Editing an antibody Fv against a GST N-terminal domain-containing protein

The target is a GST N-terminal domain-containing protein, shown here as one 97-residue stretch. In GST enzymes, the domain of this name helps to bind glutathione. The binder is an antibody Fv, with a heavy chain (H:) and a light chain (L:). Residues are numbered sequentially along each chain shown, not by an antibody scheme.

Target sequence: MSVSSQTTSFSLYHHRSCPFCAYTRSAMKPIDIEVEERDIVRNPAYRSELINGGGRAQVPCLRIESKGKVRWLYESQDIVRYLQRHAAQSADHNQTA

Starting binder sequence: VH: DVQLQESGPGLVKPSQSLSLTCSVTGYSITSYSFWNWIRQFPGNKLEWMGYIFYDGAIVYNPSLKNRVSITRDTSKNQFFLKLNSVTAEDTARYYCTRLTERSTYWGQGTLVTVSA VL: DIVMTQSQKFMSTSVGDRVSITCKASQNVFANLAWYQQKPGQSPKLLIYSASNRFTGVPDRFTGSGSGTDFTLTINNMKSEDLADYFCQQLLSLPFTFGAGTKLELK

Here is the predicted structure of the unmutated complex.
């Protein structure tokens, strides 16, 4: 039941002093999507995840997991646009029912 | 194409305030960007002074916090630098910039000399 | 503050040479580094963003490499128009800081 309702999960890799990360975090707030925030300086394991999975130590970066597949999306404006489109698609599907 | 142009007095007396304008064309200062002031001293050293973000949020270099202010006039598509209590050590070429993750555009710079 | 060190203030070179300019950060800046070119009498212009990405219109003889603390700007097949000052800047955390610059000169 809960697994079928949670089709995509989001994690944002960021650094608190990074202004591009600050923009991304602020722009995500009005988007009705749960995104886990992973500070790569506060927790070094998140830095290792970013490098090993995403291929480069650039922040911000969004980890997108859906149906066992993982995608790594860089750059603040692309991240915000992706989340906005995802929220709009989810809202449309909910309203057609 | 975004263009930035600095303007203001080229000569300022010690203890007075330096005031500069950045006029922006080809892009709205209320669209996504960090709008910075950067200065270049004699000998070429560059110092980031602060920014005003597209949403109006402001951050200053802590080394200048008590002397610097950055403001904007969105109706004129301009942002401003004020530096108080200047000394000869503030003599520099002052640049405004537009910063994103993929780009930095610089104005031409304006020389400000602080001299009695 | 993160200190950016360009250990070579001057580099002598010839047209056609391969030139490497280095930049070292005092703390890990990951890939959040930009390279700028400043020709005499001009404002700086962006060459490389995010350590290795060429900005629009920048010739492919310019390449950026490195991550973490050690970064290199390489000019392959150096041309006379490449004589300039070159600066690195970290864009990880405030205050944004610059290297002191490397001036490229003819032998």
């Amino acid at each position: 039941m809960s697994v079928s309702s949670q089709t995509t999960s989001f994690s944002l890799y960021h650094h608190r002093s990074c202004p591009f990360c600050a923009y991304t975090r602020s722009a995500m707030k009005p988007i009705d999507i749960e995104v886990e925030e992973r500070d790569i300086v506060r927790n070094p394991a998140y830095r290792s995840e970013l490098i090993n999975g995403g291929g480069r130590a650039q922040v911000p970066c969004l980890r997108i997991e859906s149906k066992g597949k993982v995608r790594w999306l860089y750059e603040s404006q692309d991240i915000v646009r992706y989340l906005q489109r995802h929220a709009a698609q989810s809202a449309d599907h909910n309203q057609t029912a | 194409d975004v263009q930035l142009q600095e303007s203001g007095p080229g000569l300022v007396k010690p203890s007075q305030s330096l005031s500069l304008t950045c006029s922006v064309t080809g892009y709205s200062i209320t669209s996504y960007s960090f709008w910075n002031w950067i200065r270049q001293f004699p000998g070429n050293k560059l110092e980031w002074m602060g920014y005003i973000f597209y949403d109006g949020a402001i951050v200053y270099n802590p080394s200048l916090k008590n002397r610097v202010s950055i403001t904007r006039d969105t109706s004129k598509n301009q942002f401003f630098l004020k530096l108080n209590s200047v000394t000869a050590e503030d003599t520099a070429r002052y640049y405004c910039t537009r910063l994103t993750e993929r780009s930095t555009y610089w104005g031409q710079g304006t020389l400000v000399t602080v001299s009695a | 503050d993160i200190v950016m060190t360009q250990s070579q203030k001057f580099m002598s070179t010839s047209v056609g040479d391969r030139v490497s300019i280095t930049c070292k950060a005092s703390q890990n800046v990951f890939a959040n580094l930009a390279w700028y070119q400043q020709k005499p009498g001009q404002s700086p212009k962006l060459l490389i963003y995010s350590a290795s990405n060429r900005f629009t219109g920048v010739p492919d003889r310019f390449t950026g490499s490195g991550s973490g603390t050690d970064f290199t700007l390489t000019i392959n097949n150096m041309k006379s128009e490449d004589l300039a000052d070159y600066f690195c800047q970290q864009l990880l955390s405030l205050p944004f800081t610059f290297g002191a610059g490397t001036k490229l000169e003819l032998k």

The site combines several stretches of the target: a loop from His15 to Cys18, the helix that follows it with Pro19, Phe20 and Tyr23, a loop around Ile40 and Val41, Arg47, the Arg56 to Pro60 loop, and a segment from Glu75 to Asp78. It therefore offers greasy and aromatic surface, polar groups and charges of both signs.

The structures here are models, and every effect comes from comparing a structure prediction model's interface scores, not from a laboratory measurement. Each trial is compared with the running best, which is the starting binder at first.

Trial 1. Two swaps go in together, H:S31R in CDR-H1 and L:L92I in CDR-L3. H:Ser31 has no steady contact with the target, while L:Leu92 sits against target His15. Binding-wise, the double variant is predicted to be improved, and it becomes the running best. H:Arg31 still finds no lasting partner, while L:Ile92 reaches both His15 and Cys18. The extra nonpolar contact may help, but the swaps were made together, so neither can be given the credit.

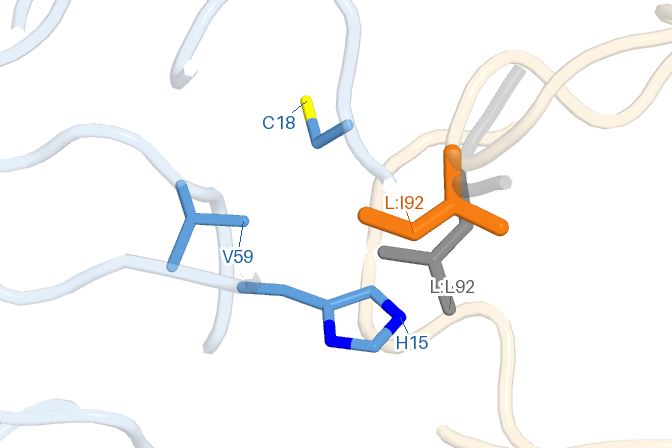
Close-up of L:L92I near target His15, Cys18 and Val59, with the old side chain in gray, the new one in orange and the target's residues in blue. Dashes in these pictures mark polar contacts in a single prediction; the description keeps to bonds found in a majority of the models.

Trial 2. The swap is H:Y32L, in CDR-H1. In the running best, H:Tyr32 lies against target Tyr23 and Gln77 and hydrogen-bonds to Ser76. Against the target, the H:Y32L form is predicted to perform worse than the running best, so H:Tyr32 stays. Leucine keeps the contacts with Tyr23 and Gln77 but loses the hydrogen bond, probably because its side chain has no polar group to make one.

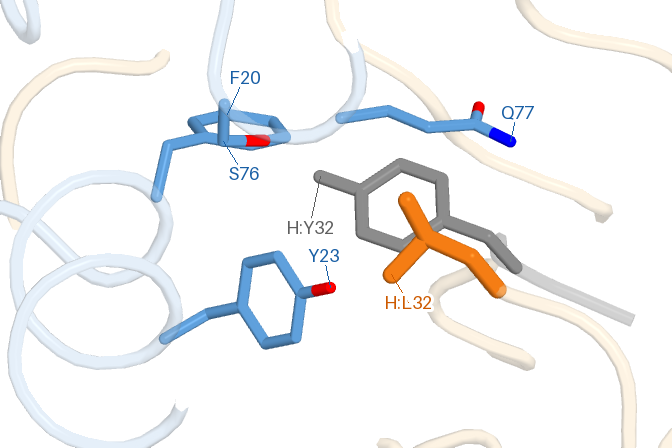
Close-up of H:Y32L near target Phe20, Tyr23, Ser76 and Gln77.

Trial 3. The swap is L:N32L, in CDR-L1. The side chain of L:Asn32 hydrogen-bonds to the backbone of target Val59. When L:N32L is applied, contact with the target should strengthen, by the model's estimate, and the swap is carried forward. L:Leu32 gives up that hydrogen bond and rests on Phe20 and Gln58 instead. A likely reason is that a nonpolar side chain suits the surface beside Phe20 better than a polar one.

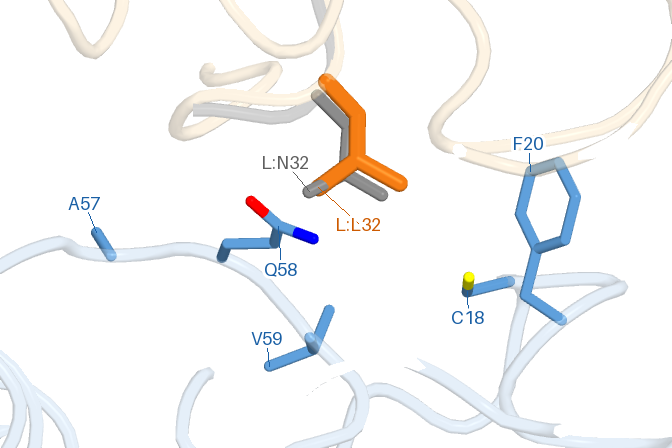
Close-up of L:N32L near target Cys18, Phe20, Ala57, Gln58 and Val59.

Trial 4. The same position is tried again with L:L32I. L:Leu32 touches target Phe20 and Gln58. Affinity annotation (L:L32I): a predicted decline from the running best, which keeps its leucine. Isoleucine holds on to Gln58 but loses Phe20. The two residues are equally greasy and equal in size, so the difference probably lies in how their side chains branch.

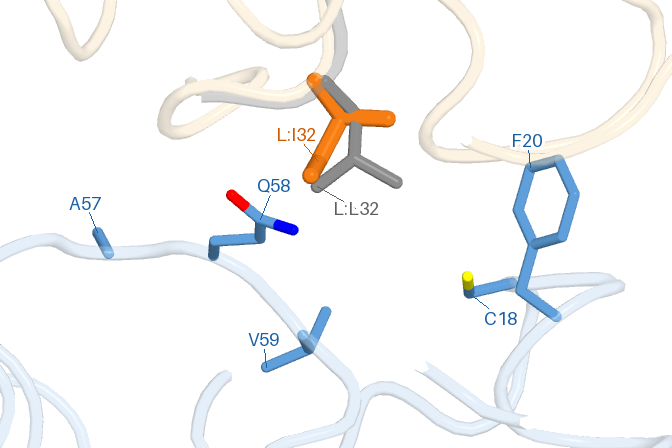
Close-up of L:L32I near target Cys18, Phe20, Ala57, Gln58 and Val59.

Trial 5. Two heavy-chain swaps are made together, H:Y32S in CDR-H1 and H:R102N in CDR-H3. H:Tyr32 has the contacts described in trial 2, and H:Arg102 lies against target Glu75 and forms salt bridges with Glu75 and Asp78. With this pair, the binder is predicted to bind the target far less avidly, and neither swap is kept. The model gives no reliable placement for the variant, so there are no new contacts to read. The pair removes an aromatic ring and a positive charge that faces two acidic residues, which may be why it fails, but the trial can't divide the loss between them.

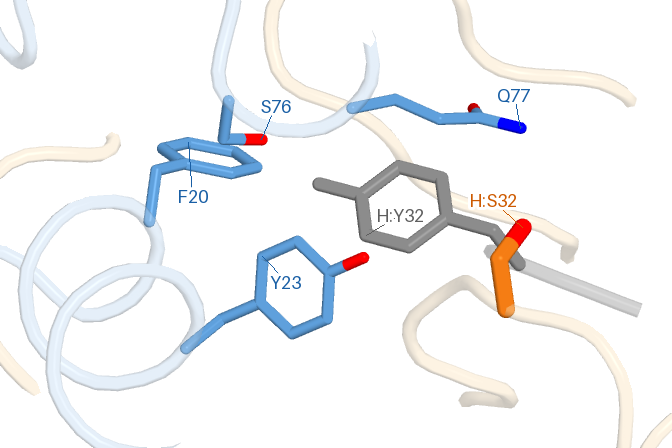
Close-up of H:Y32S near target Phe20, Tyr23, Ser76 and Gln77.

Trial 6. The swap is L:I92V, in CDR-L3. L:Ile92 nestles against target His15 and Cys18, and its backbone hydrogen-bonds with the backbone of Cys18. Evaluated L:I92V. This binder is predicted to bind much more weakly than the running best, so isoleucine remains. The variant's pose is too uncertain to interpret. Valine is slightly smaller and may fill the space less well, though so large a drop from so small a change isn't really explained by the contacts.

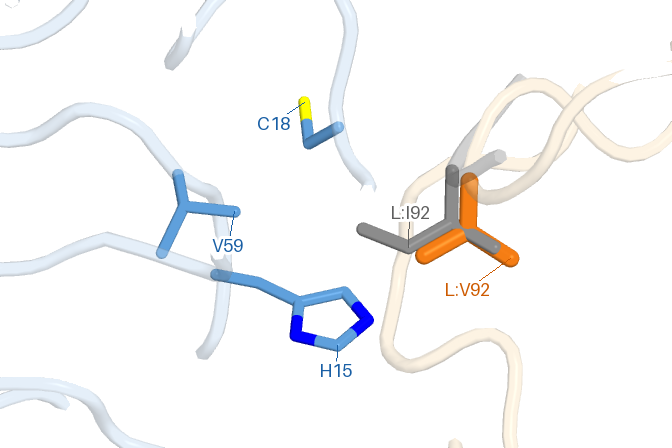
Close-up of L:I92V, with the variant laid onto the earlier design's pose, near target His15, Cys18 and Val59.

Trial 7. The swap is H:E101Y, in CDR-H3. H:Glu101 touches target Phe20 and Glu75, and its side chain hydrogen-bonds to Ser76, including that residue's backbone. Binding-wise, the H:E101Y variant is predicted to be badly impaired, and H:Glu101 is retained. Tyrosine does find partners: it touches Phe20, Gln58 and Glu75 and hydrogen-bonds to Gln58 and to the backbone of Val59. However, the bonds to Ser76 are gone, as are H:Arg102's salt bridge with Glu75 and L:Leu32's contact with Phe20. The new contacts probably don't make up for those losses.

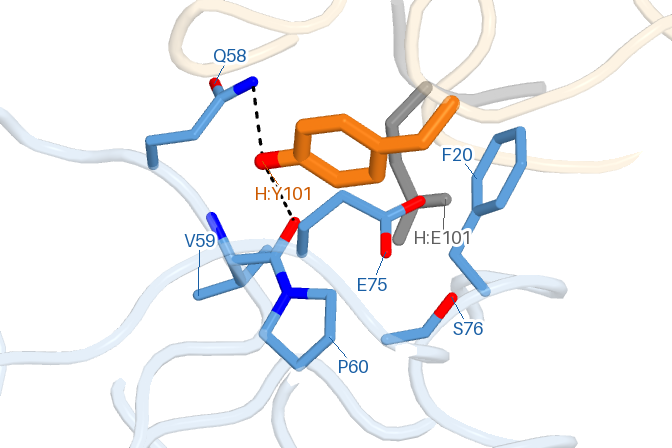
Close-up of H:E101Y near target Phe20, Gln58, Val59, Pro60, Glu75 and Ser76.

Trial 8. The swap is H:E101V, at the same position, where H:Glu101 has the contacts just described. Against the target, the H:E101V form is predicted to perform far worse than the running best, which is unchanged. No trustworthy pose emerges for the variant. Valine's side chain can't hydrogen-bond, so the loss of the link to Ser76 is a plausible cause.

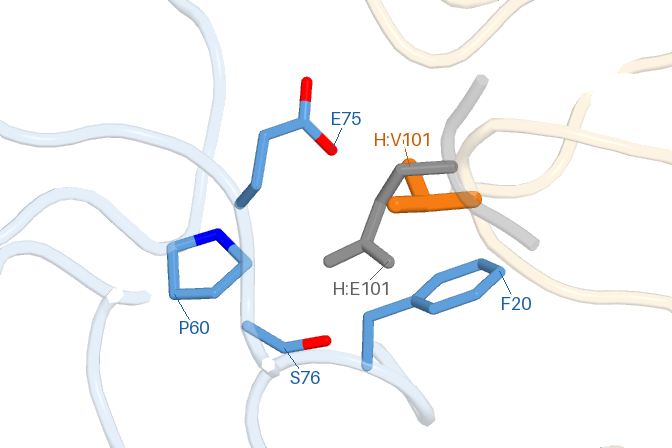
Close-up of H:E101V near target Phe20, Pro60, Glu75 and Ser76.

Trial 9. The swap is H:T100V, next door in CDR-H3. H:Thr100 only grazes target Phe20. When H:T100V is applied, contact with the target should persist essentially unchanged, according to the model, and the swap isn't adopted. Valine grazes Phe20 in the same way. The two side chains are similar in size, and so slight a contact probably leaves little to gain or lose.

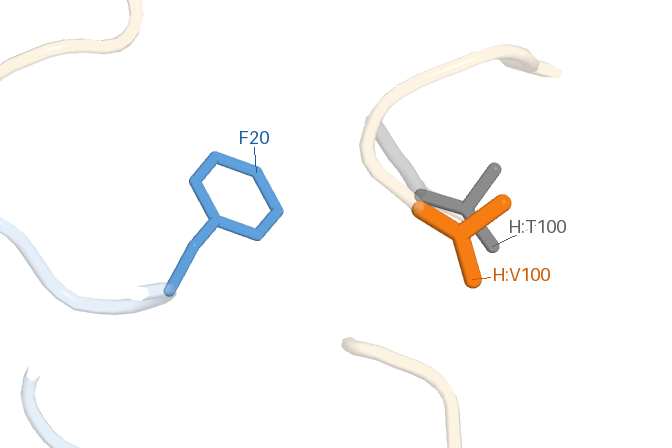
Close-up of H:T100V near target Phe20.

Trial 10. The swap is L:S93V, in CDR-L3. L:Ser93 sits against target Ser17. Affinity annotation (L:S93V): a large predicted improvement over the running best, and valine is carried forward. L:Val93 still touches Ser17, but contacts appear elsewhere: L:Phe30 reaches His15, L:Ala31 meets Ala57, and L:Ser50 hydrogen-bonds to Arg56. Valine's larger, nonpolar side chain may suit this spot better, with the other gains contributing.

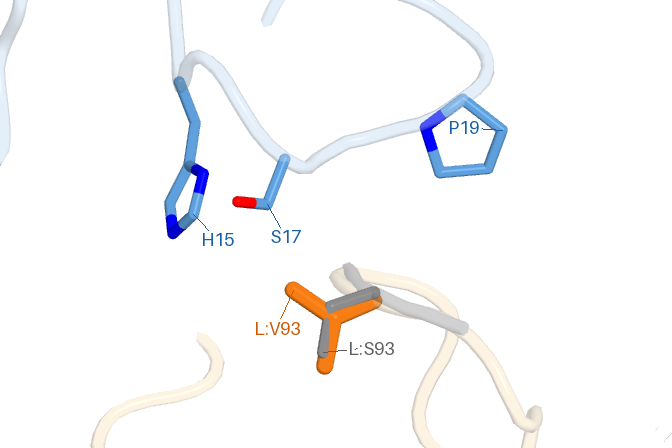
Close-up of L:S93V near target His15, Ser17 and Pro19.

Trial 11. The swap is L:F30Y, in CDR-L1. L:Phe30 spreads over target His15, Ile40, Val41, Arg47 and Ala57. With L:F30Y, the binder is predicted to bind the target about as before, and phenylalanine stays. Tyrosine keeps all of these contacts except Val41. Since both residues are aromatic, the ring probably does most of the work here.

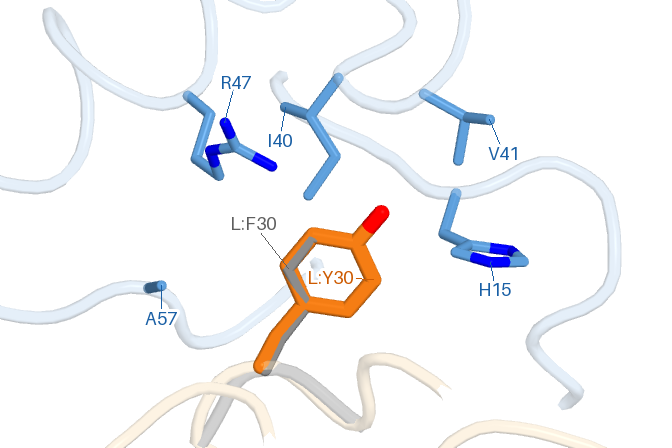
Close-up of L:F30Y near target His15, Ile40, Val41, Arg47 and Ala57.

Trial 12. The swap is L:L32A, back in CDR-L1. In the current running best, L:Leu32 rests on target Gln58 alone. Evaluated L:L32A. This binder is predicted to bind more weakly than the running best, and leucine is kept. L:Ala32 has no steady contact, probably because it is too small. Two hydrogen bonds nearby also disappear, one between the backbones of L:Ala31 and Ala57, the other from L:Ser50 to Arg56.

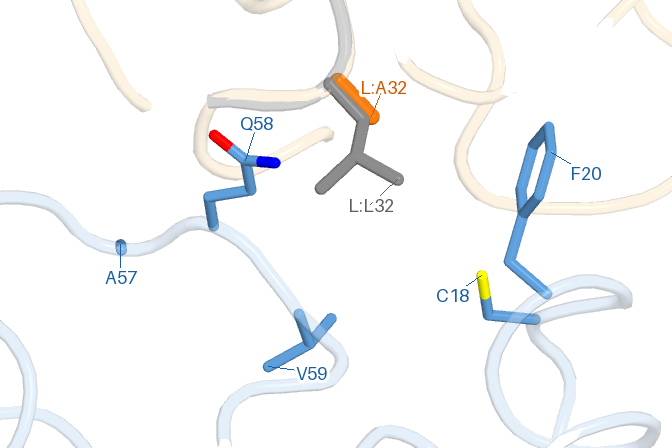
Close-up of L:L32A near target Cys18, Phe20, Ala57, Gln58 and Val59.

Trial 13. The swap is L:N53Y, in CDR-L2. L:Asn53 has only a marginal contact with target Arg56. Binding-wise, the L:N53Y variant is predicted to be more or less unchanged, so asparagine remains. Tyrosine lies against Arg56 and hydrogen-bonds to it, yet this brings no predicted benefit, and the contacts don't show why.

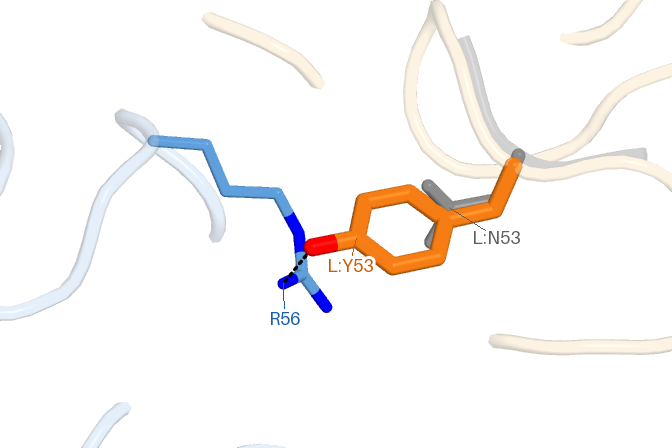
Close-up of L:N53Y near target Arg56.

Trial 14. The swap is H:T100Y, returning to CDR-H3. H:Thr100 still makes only its glancing contact with target Phe20. Against the target, the H:T100Y form is predicted to perform worse than the running best, and threonine stays. The much larger tyrosine touches Phe20 no more than threonine did, and L:Ser50 loses its hydrogen bond to Arg56. The added bulk may disturb the fit, but the contacts explain this only in part.

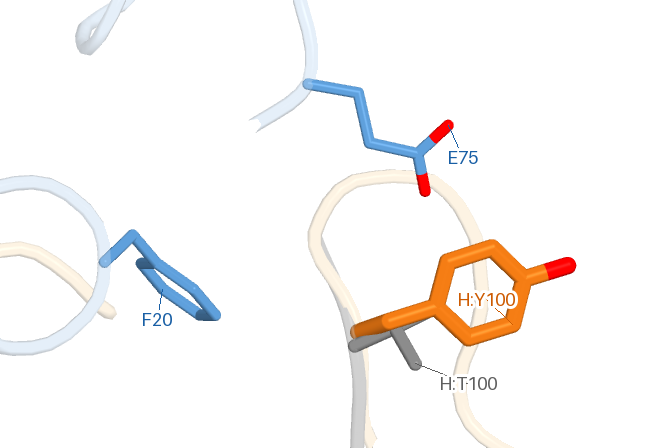
Close-up of H:T100Y near target Phe20 and Glu75.

Trial 15. The swap is L:V93K, in CDR-L3. L:Val93 sits against target Ser17. When L:V93K is applied, contact with the target should weaken greatly, on the model's reckoning, and valine is retained. The variant has no dependable pose. Lysine puts a long, charged side chain where a compact, nonpolar one had been, which is a likely reason for the drop.

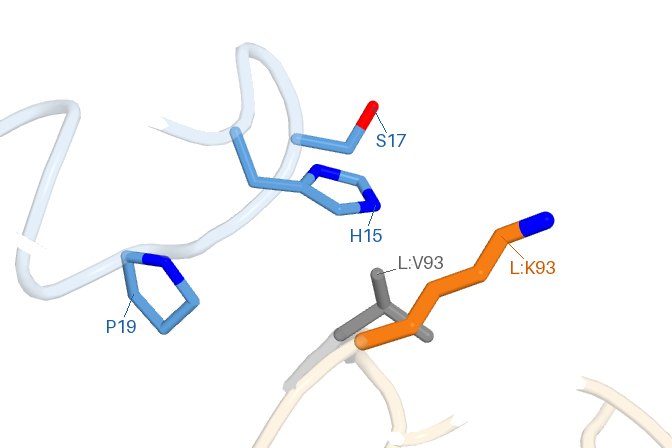
Close-up of L:V93K, with the variant laid onto the earlier design's pose, near target His15, Ser17 and Pro19.

The overall best is the design from trial 10, which carries H:S31R, L:L92I, L:N32L and L:S93V. It is predicted to bind far better than the starting binder.

Final binder sequence: VH: DVQLQESGPGLVKPSQSLSLTCSVTGYSITRYSFWNWIRQFPGNKLEWMGYIFYDGAIVYNPSLKNRVSITRDTSKNQFFLKLNSVTAEDTARYYCTRLTERSTYWGQGTLVTVSA VL: DIVMTQSQKFMSTSVGDRVSITCKASQNVFALLAWYQQKPGQSPKLLIYSASNRFTGVPDRFTGSGSGTDFTLTINNMKSEDLADYFCQQLIVLPFTFGAGTKLELK

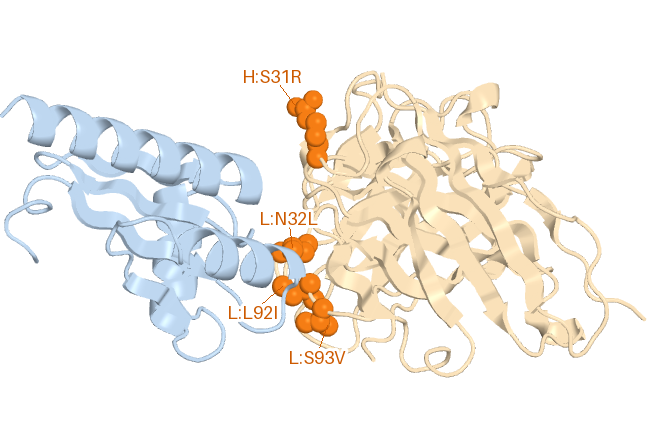
The whole final complex, with the target in pale blue, the binder in pale orange and the side chains that differ from the start as orange spheres.

What does this target want from a binder? On the heavy chain, the predictions favor an aromatic residue that can also hydrogen-bond at H:32, where tyrosine meets Tyr23, Gln77 and Ser76. They favor glutamate at H:101 for its bonds to Ser76, and neither tyrosine nor valine replaces it. Arginine at H:102 suits acidic Glu75 and Asp78, but it was tested only alongside a change at H:32, so its own weight is uncertain. H:100 tolerates a small side chain and gains nothing from a large one.

On the light chain, the predictions favor leucine at L:32 over asparagine, isoleucine or alanine, and an aromatic ring at L:30, whether phenylalanine or tyrosine. At L:93 they favor compact, nonpolar valine over serine, and especially over lysine. Isoleucine at L:92 looks much better than valine, but its edge over leucine is unproven because it arrived together with H:S31R. H:Phe34, H:Phe53, H:Tyr54, H:Leu99 and L:Phe96 also line the modelled interface, though no trial tested them.

The swaps to avoid are those that remove the polar link to Ser76, put a charge at L:93 or shrink L:32. A new contact is no guarantee either: tyrosine gained partners at both H:101 and L:53, and neither swap was predicted to help.